# Reading a nanobody interface on a DUF2007 domain, swap by swap

The surface this nanobody covers is mostly helical, with short stretches of loop alongside. It belongs to a DUF2007 domain-containing protein from Bacteroidales. Every structure and binding outcome here comes from a prediction model, and none is measured.

Target: MKDLKSKTLILRTYETLAEAMYDKQALEQGGIQSFLSDSTVVQLYPMFSSPFGGIKLHVFEHDEEAANKLLDEIHADEKP

Starting nanobody: QVQLQESGGGLVQAGGSLRLSCAASGSIRSRNLMTWYRQAPGKQREWVATMISEGSLRYASSVEGRFTLSRDNAKNTVYLQMNSLKPEDTAVYYCNLLTRYGNYWGQGTQVTVSS

Modelled complex:
């Protein structure tokens, strides 16, 4: 596997910090390291939404499948 | 609100087994992460295992192969089967439920492994 495939990728994009932080904490409790980006842009705008892409959640490429599965499962049943 | 209650702790000899339970009160209407943490005397709390789903389980390297998560959905209960226990597994074990409304913690159950 080349080093380019060991890089991070954007897994999800969010309009609010609350949504982003929930998913980040869920990944971390699942043992998957993740990072939020564009926090400087978010600090300049009172809303945590960026007009150019929102708040981005990054994971390592090798964790992509596990991370997607985790987030899909925790969001799949949003109804009672 | 959700309340969590751990049980199944106790004293066991090294090499033995225990099954911990984390029972959730109330109705759990969405998928949520159930996580076990442990805290040994004088140490920081450490992650042990997380159930994302029955087919998606994650373990700390120190317990992988020895600890197994399972769930009984009818009882809203997650189990931690602990086999091949070692004295270093001695700790208070806490369960945690992560929801979009917040985290919920149990009060903990003591596990003591004698040599």
């Amino acid at each position: 596997m080349k080093d380019l495939k060991s890089k991070t990728l954007i897994l999800r994009t969010y309009e609010t910090l609350a949504e982003a932080m929930y998913d980040k904490q869920a990944l971390e409790q699942g043992g998957i390291q993740s990072f939020l980006s564009d926090s400087t842009v978010v600090q300049l705008y009172p809303m945590f939404s960026s007009p150019f892409g929102g708040i981005k959640l990054h994971v390592f490429e090798h964790d992509e499948e596990a991370a997607n599965k985790l987030l899909d499962e925790i969001h799949a049943d949003e109804k009672p | 609100q959700v309340q969590l209650q751990e049980s199944g702790g106790g004293l066991v000899q090294a090499g033995g087994s225990l099954r911990l339970s984390c029972a959730a009160s109330g109705s759990i209407r969405s998928r949520n992460l159930m996580t076990w943490y442990r805290q040994a005397p004088g140490k920081q709390r450490e992650w042990v295992a997380t159930m994302i789903s029955e087919g998606s389980l994650r373990y700390a390297s120190s317990v992988e192969g020895r600890f197994t998560l399972s769930r009984d959905n009818a009882k809203n209960t997650v189990y931690l089967q602990m086999n091949s226990l070692k004295p270093e597994d001695t700790a208070v074990y806490y369960c945690n439920l992560l929801t979009r409304y917040g985290n919920y913690w149990g009060q903990g159950t003591q596990v003591t492994v004698s040599s």

Residues are numbered sequentially along each chain, without an antibody numbering scheme. Every swap is in the binder, and each mutant is compared with the parent sequence, the best design so far. At the outset, the model cannot place the nanobody reliably.

## p.Arg29Ile and p.Ser30Tyr

Q: Neither CDR1 residue has a known partner yet. What do a branched hydrocarbon and an aromatic ring do here?

A: The ranking is essentially unchanged, and the parent sequence stays. The placement remains uncertain, so contacts explain nothing.

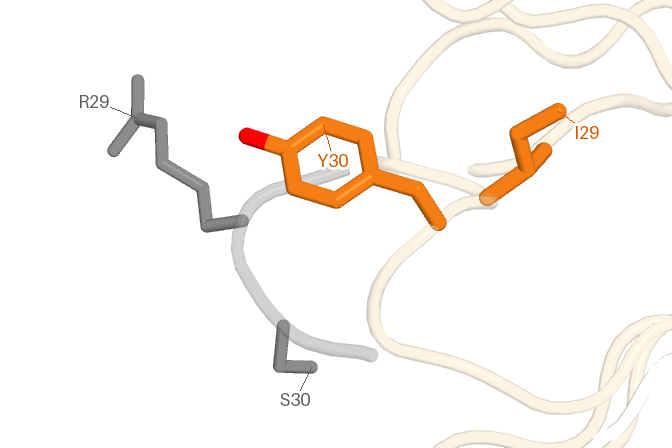
p.Arg29Ile and p.Ser30Tyr, old binder overlaid on the new pose, with old side chains gray, new ones orange and no target residue (blue) near enough to draw. These views use one predicted model apiece and draw its polar contacts as dashes; some don't hold up in repeat predictions, and the text doesn't count them.

## p.Arg29Ser and p.Ile52Val

Q: Still without established contacts, what if both CDR1 Arg29 and CDR2 Ile52 shrink?

A: Neither gain nor loss is predicted, and neither swap is kept. Val52 rests against target Leu70, while Ser29 finds no lasting partner.

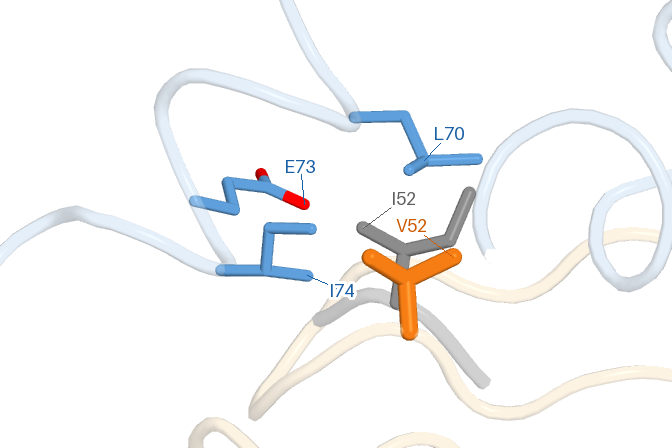
p.Ile52Val beside target Leu70, Glu73 and Ile74.

## p.Ser56Tyr and p.Thr99Gln

Q: Ser56 in CDR2 and Thr99 in CDR3 have no defined contacts either. What happens when both grow?

A: The predicted gain is large, and this mutant becomes the parent sequence. Tyr56 lies against target Leu70, while Gln99 only grazes target Tyr22. A ring covering exposed leucine is a plausible anchor, although the swaps are not tested separately.

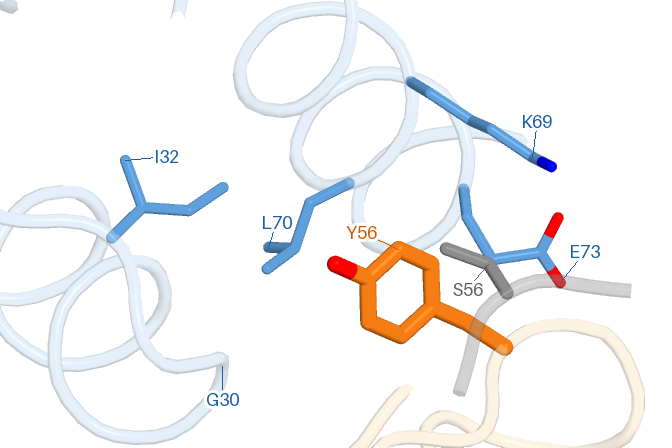
p.Ser56Tyr near target Gly30, Ile32 and Leu70.

## p.Leu33Val

Q: Leu33 in CDR1 sits against target Ala26 and Ile74. Does losing a carbon matter?

A: The mutant ranks about level and is set aside. Val33 only brushes target Ala26, Gln29 and Ile74, while binder Arg58 picks up target Gly30. A smaller hydrophobic residue seems tolerable.

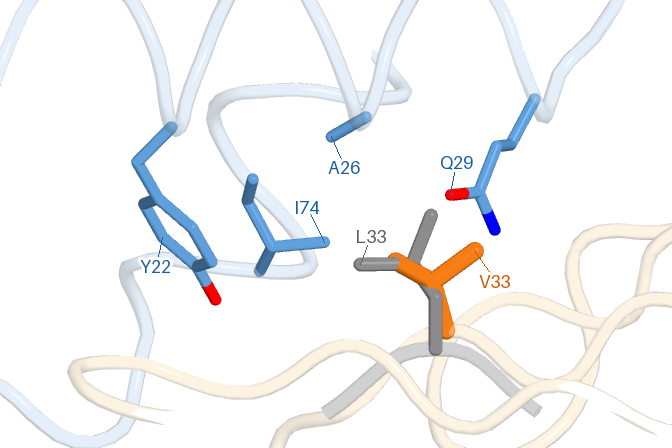
p.Leu33Val near target Ala26, Gln29 and Ile74.

## p.Leu33Glu and p.Ile52Asn

Q: Leu33 meets target Ala26 and Ile74, and Ile52 in CDR2 meets target Leu70, Glu73 and Ile74. What if both turn polar?

A: This is predicted to destabilize the complex severely, and the pair is dropped. No dependable pose remains. Polar groups probably pay to shed water against this greasy patch, with little in return.

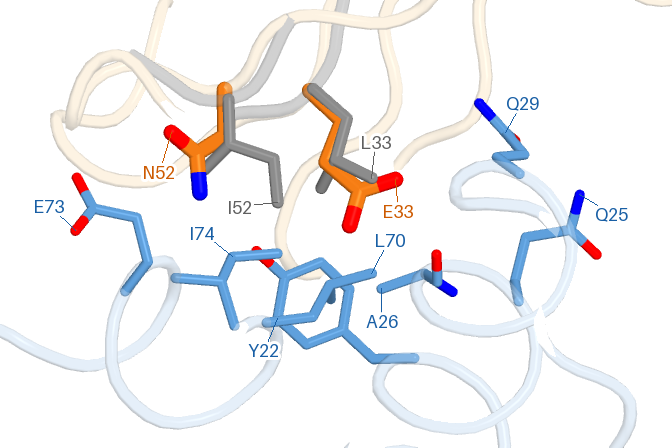
p.Leu33Glu and p.Ile52Asn overlaid on the parent's pose, near target Ala26, Leu70 and Ile74.

## p.Gly55Asp and p.Tyr56Ser

Q: In CDR2, Gly55 skims target Glu73 and Tyr56 covers target Leu70. How do an acid and a restored serine fare?

A: They rank worse and are discarded. Asp55 has no stable partner, and Ser56 merely brushes target Lys69 and Glu73. Binder Arg58 gains target Gly30, but Arg31 loses its salt bridge to target Glu73, and Ile52 leaves target Ile74. Uncovering the leucine may be responsible, as may an acid near the glutamate.

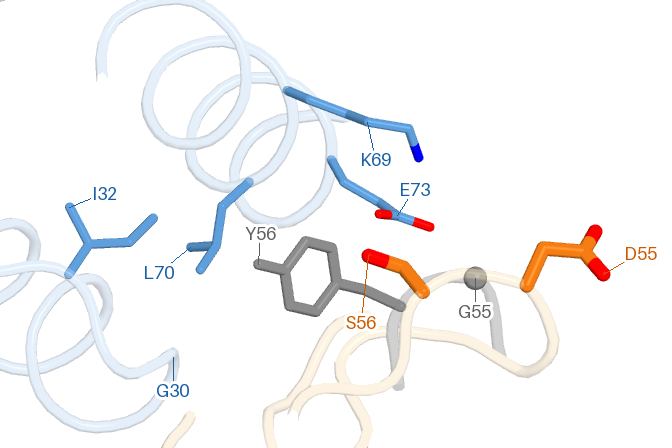
p.Tyr56Ser and p.Gly55Asp near target Lys69, Leu70 and Glu73.

## p.Leu33Asp and p.Leu98Gly

Q: Leu33 touches target Ala26 and Ile74, while Leu98 in CDR3 lies along target Tyr22, Gln25, Ala26 and Gln29. What follows from replacing both?

A: A large predicted loss follows, so the parent sequence stands. The model can no longer settle on a placement. A buried charge or an emptied space could each account for that.

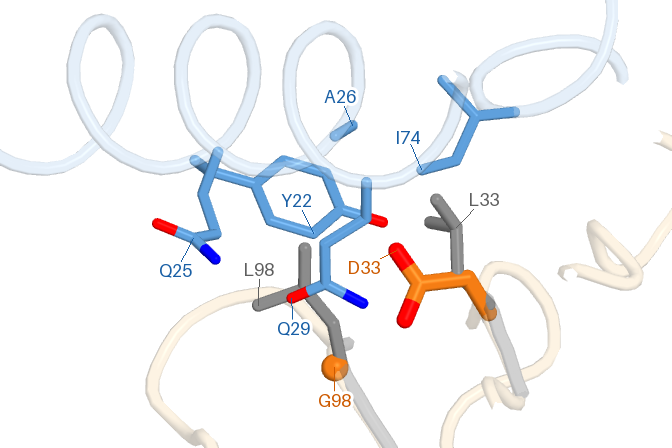
p.Leu33Asp and p.Leu98Gly overlaid on the parent's pose, near target Tyr22, Ala26 and Ile74.

## p.Tyr101Phe

Q: Tyr101 in CDR3 has no consistent target contact. Does its hydroxyl count?

A: Removing it is expected neither to help nor to hurt, and tyrosine stays. Phe101 is equally unengaged, which probably explains the indifference.

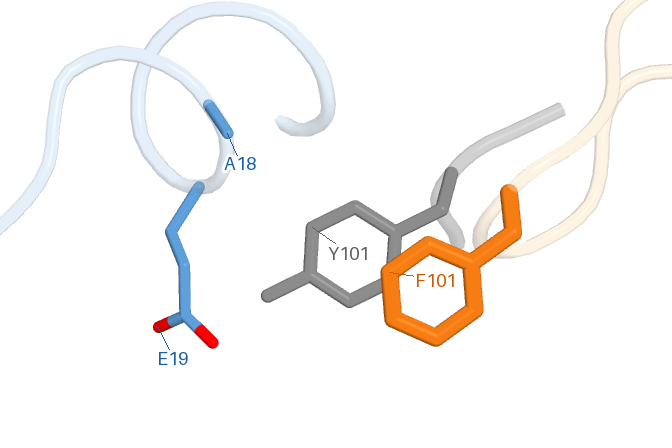
p.Tyr101Phe near target Ala18 and Glu19.

## p.Ser30Gly and p.Leu33Phe

Q: In CDR1, Ser30 hydrogen-bonds to target Asp77, and Leu33 contacts target Ala26 and Ile74. What if one shrinks and the other grows?

A: The mutant ranks far worse and is rejected. Its pose is unreliable. The ring may crowd the target helices, though the serine's bond is sacrificed too.

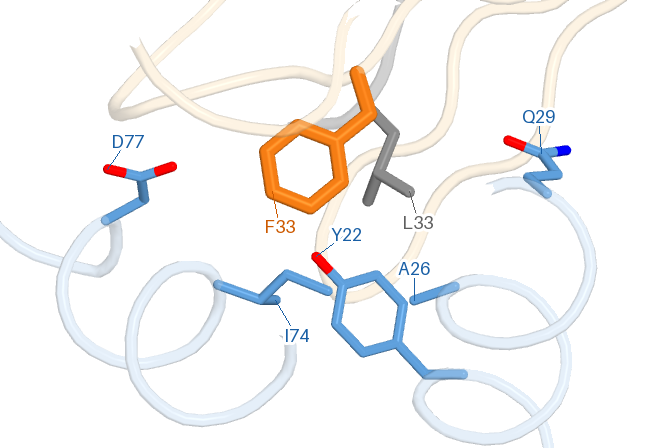
p.Leu33Phe near target Ala26, Gln29 and Ile74.

## p.Leu33Phe and p.Tyr56Ala

Q: Leu33 faces target Ala26 and Ile74, and Tyr56 faces target Leu70. What if the first gains a ring and the second loses one?

A: The pair is expected to hurt badly and is not kept. Again no trustworthy pose emerges. Phe33 is common to both losses, suggesting a size limit, but it is never tested alone.

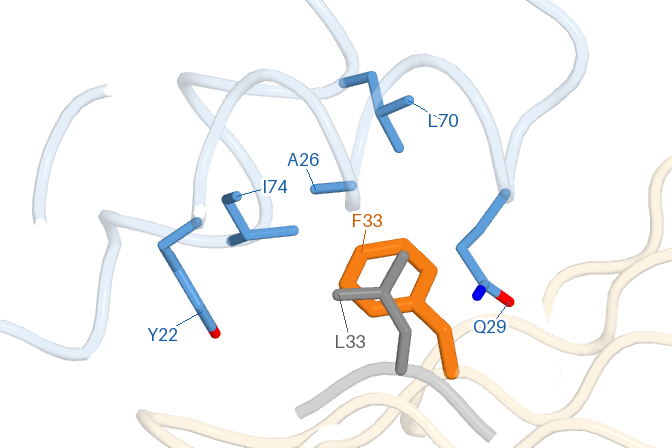
p.Leu33Phe near target Ala26, Leu70 and Ile74.

## p.Ser53Ile and p.Leu98Phe

Q: Ser53 in CDR2 grazes target Glu73, and Leu98 lies on target Tyr22, Gln25, Ala26 and Gln29. What does more hydrophobic bulk do?

A: It is predicted to stabilize the complex, and both swaps enter the parent sequence. Phe98 keeps the leucine's partners, whereas Ile53 has no persistent contact. Binder Leu33 now reaches target Gln29, and Thr35 hydrogen-bonds to that residue's backbone. The broad ring may cover the helix better, though its share is not isolated.

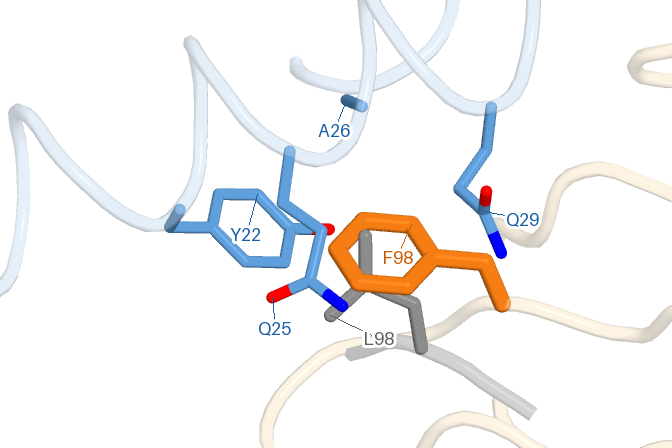
p.Leu98Phe against target Tyr22, Gln25, Ala26 and Gln29.

## p.Asn32Ser

Q: Asn32 in CDR1 only just reaches target Ile74. What about a shorter polar residue?

A: The ranking holds steady, and asparagine remains. Ser32 loses that faint contact, which apparently contributes little.

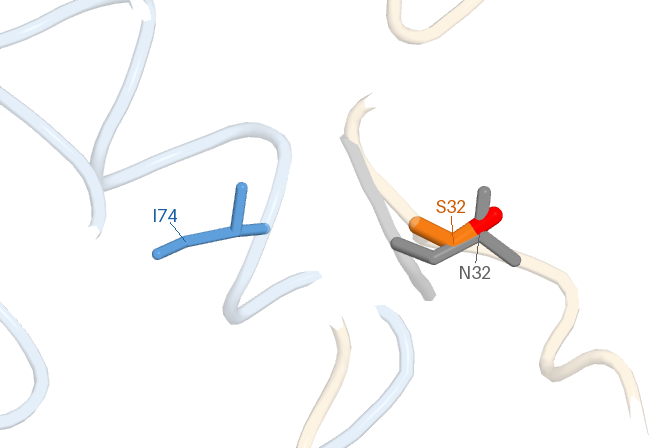
p.Asn32Ser near target Ile74.

## p.Thr50Ala

Q: Thr50 in CDR2 presses on target Gly30. What happens when it is trimmed to a methyl?

A: The mutant ranks better and becomes the parent sequence. Ala50 still meets target Gly30, now joined by binder Leu33 and Tyr56, the latter also hydrogen-bonding to its backbone. In exchange, Leu33 leaves target Ile74, Tyr56 loses its backbone bond to target Ala66, and Arg58 stops packing against target Ile32. Glycine has no side chain, so a small partner probably lets the surfaces close around it.

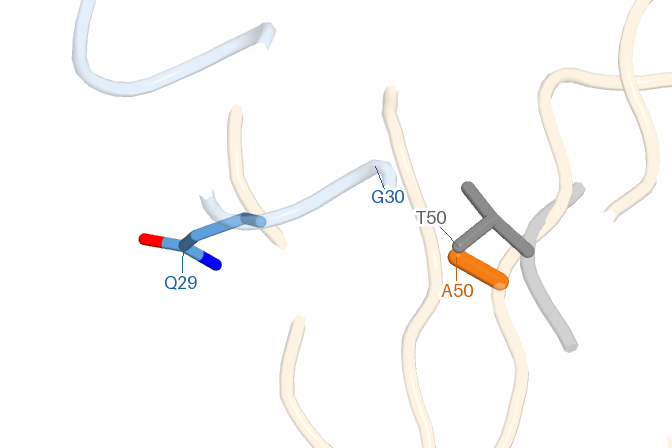
p.Thr50Ala beside target Gln29 and Gly30.

## p.Ser30Gly and p.Asn103Arg

Q: Binder Ser30 hydrogen-bonds to target Asp77, and Asn103 in CDR3 to target Gln29. How do glycine and arginine compare?

A: The result is a predicted loss, and both are dropped. Arg103 keeps the bond and adds packing against target Gln29, but the binder's new glycine scarcely reaches Asp77. The missing hydroxyl may be the cost, or the extra loop flexibility; an arginine penalty cannot be excluded.

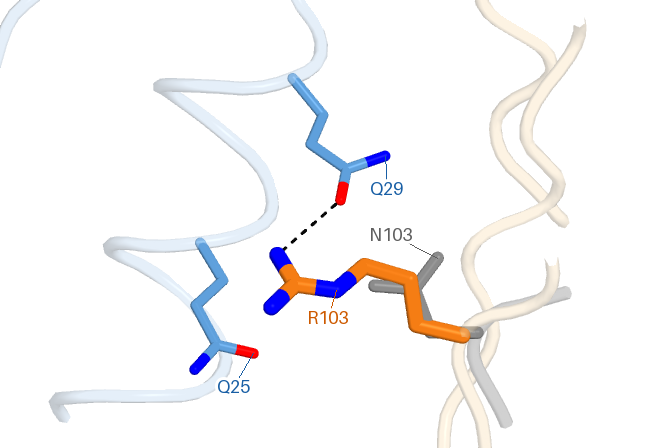
p.Asn103Arg near target Gln25 and Gln29.

## p.Gly55Thr and p.Phe98Gly

Q: Gly55 brushes target Lys69 and Glu73, while Phe98 covers target Tyr22, Gln25, Ala26 and Gln29. What if glycine leaves one site and appears at the other?

A: The mutant ranks much worse and goes no further. Its placement becomes uncertain. As with the earlier Gly98 mutant, stripping a central side chain is the likeliest cause.

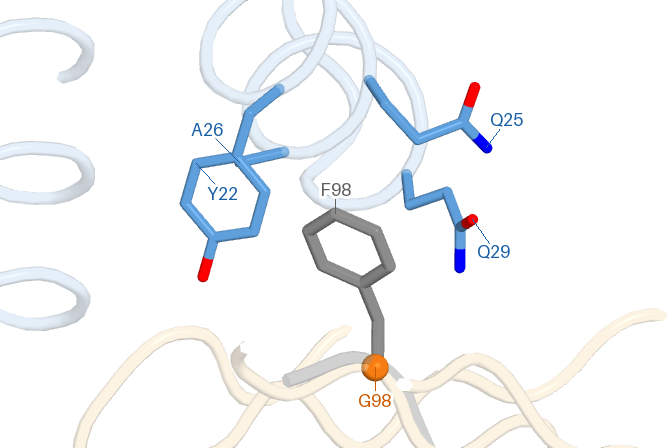
p.Phe98Gly overlaid on the parent's pose, near target Tyr22, Gln25, Ala26 and Gln29.

## p.Ile52Gly and p.Gly55Tyr

Q: Ile52 rests on target Leu70, Glu73 and Ile74, and Gly55 skims target Lys69 and Glu73. What if the bulk shifts along CDR2?

A: The prediction hardly moves, so the parent sequence stays. Gly52 only grazes target Glu73, but Tyr55 leans on target Lys69 and bonds to Glu73 through its own backbone. Binder Leu33 moves from target Ala26 and Gly30 to Leu70, Arg31 forms a salt bridge with target Asp77, and Tyr37 hydrogen-bonds to target Gln29. These contacts may compensate for the isoleucine.

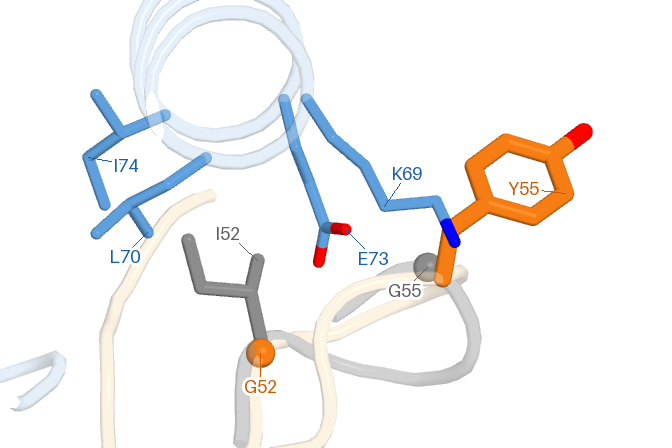
p.Gly55Tyr and p.Ile52Gly near target Lys69, Leu70, Glu73 and Ile74.

## p.Thr35His and p.Ile52Glu

Q: Thr35 in CDR1 bonds to the backbone of target Gln29, and Ile52 contacts target Leu70, Glu73 and Ile74. How are a ring and an acid received?

A: They are expected to hurt greatly, and neither is retained. No credible pose survives. Glu52 would face hydrocarbon and a like charge, perhaps worse than leaving a gap, and His35 may be too bulky.

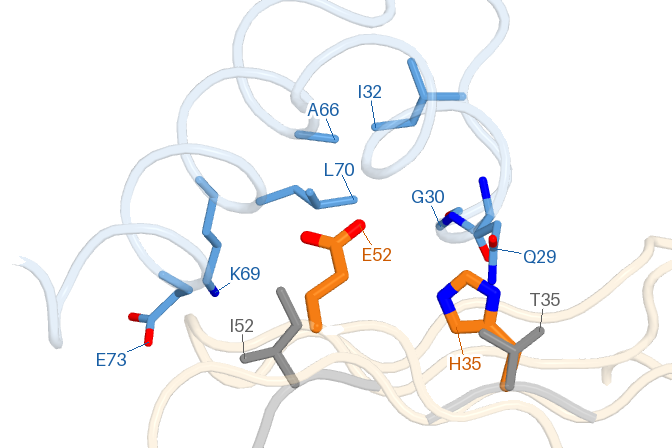
p.Ile52Glu and p.Thr35His overlaid on the parent's pose, near target Gln29, Leu70 and Glu73.

## p.Gly55Leu and p.Tyr56Phe

Q: Gly55 lightly touches target Lys69 and Glu73. Tyr56 bonds to the backbone of target Gly30 and packs against it, Ile32, Ala66 and Leu70. What does a greasier loop do?

A: The mutant ranks about the same and is not adopted. Phe56 gives up target Gly30 but keeps the other partners. Leu55 rests on target Glu73, and its backbone bonds to target Lys69. Binder Arg58 gains target Ile32 and a backbone bond to target Gly31. The ring seems to matter more than its hydroxyl, though these additions may mask a cost.

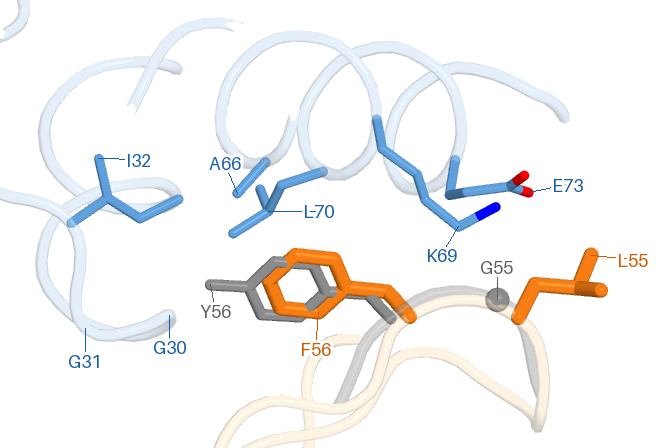
p.Tyr56Phe and p.Gly55Leu near target Ile32, Ala66, Lys69, Leu70 and Glu73.

## The resulting design

The best design carries p.Thr50Ala, p.Ser53Ile, p.Ser56Tyr, p.Leu98Phe and p.Thr99Gln. It ranks far better than the start, with a confidently predicted interface.

Final nanobody: QVQLQESGGGLVQAGGSLRLSCAASGSIRSRNLMTWYRQAPGKQREWVAAMIIEGYLRYASSVEGRFTLSRDNAKNTVYLQMNSLKPEDTAVYYCNLFQRYGNYWGQGTQVTVSS

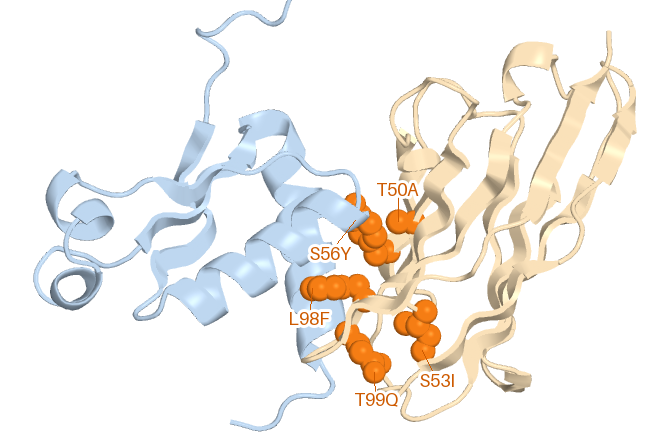
The final complex, with the target pale blue, the binder pale orange and changed side chains as orange spheres.

## What this target wants

The predictions favor a hydrophobic center: an aromatic at binder position 56 over target Ile32, Ala66 and Leu70, phenylalanine at 98 along the Tyr22–Gln29 helix, and a modest aliphatic residue at 33. Position 52 suits isoleucine, although glycine is tolerated alongside Tyr55. Facing target Gly30, position 50 prefers alanine to threonine.

Polar contacts complete the modelled interface. Binder Thr35, Trp47, Asn96 and Asn103 hydrogen-bond to target Gln29, and Ser30 to target Asp77. Binder arginines pair with target acids: Arg29 with Asp77, Arg31 with Glu73, Arg58 with Asp63, and Arg100 with Glu19 and Glu78. Most of these are not individually tested.

The predictions disfavor acids or phenylalanine at 33, asparagine or glutamate at 52, small residues at 56, and glycine at 30 or 98. Each warning comes from paired swaps, so individual blame remains an inference.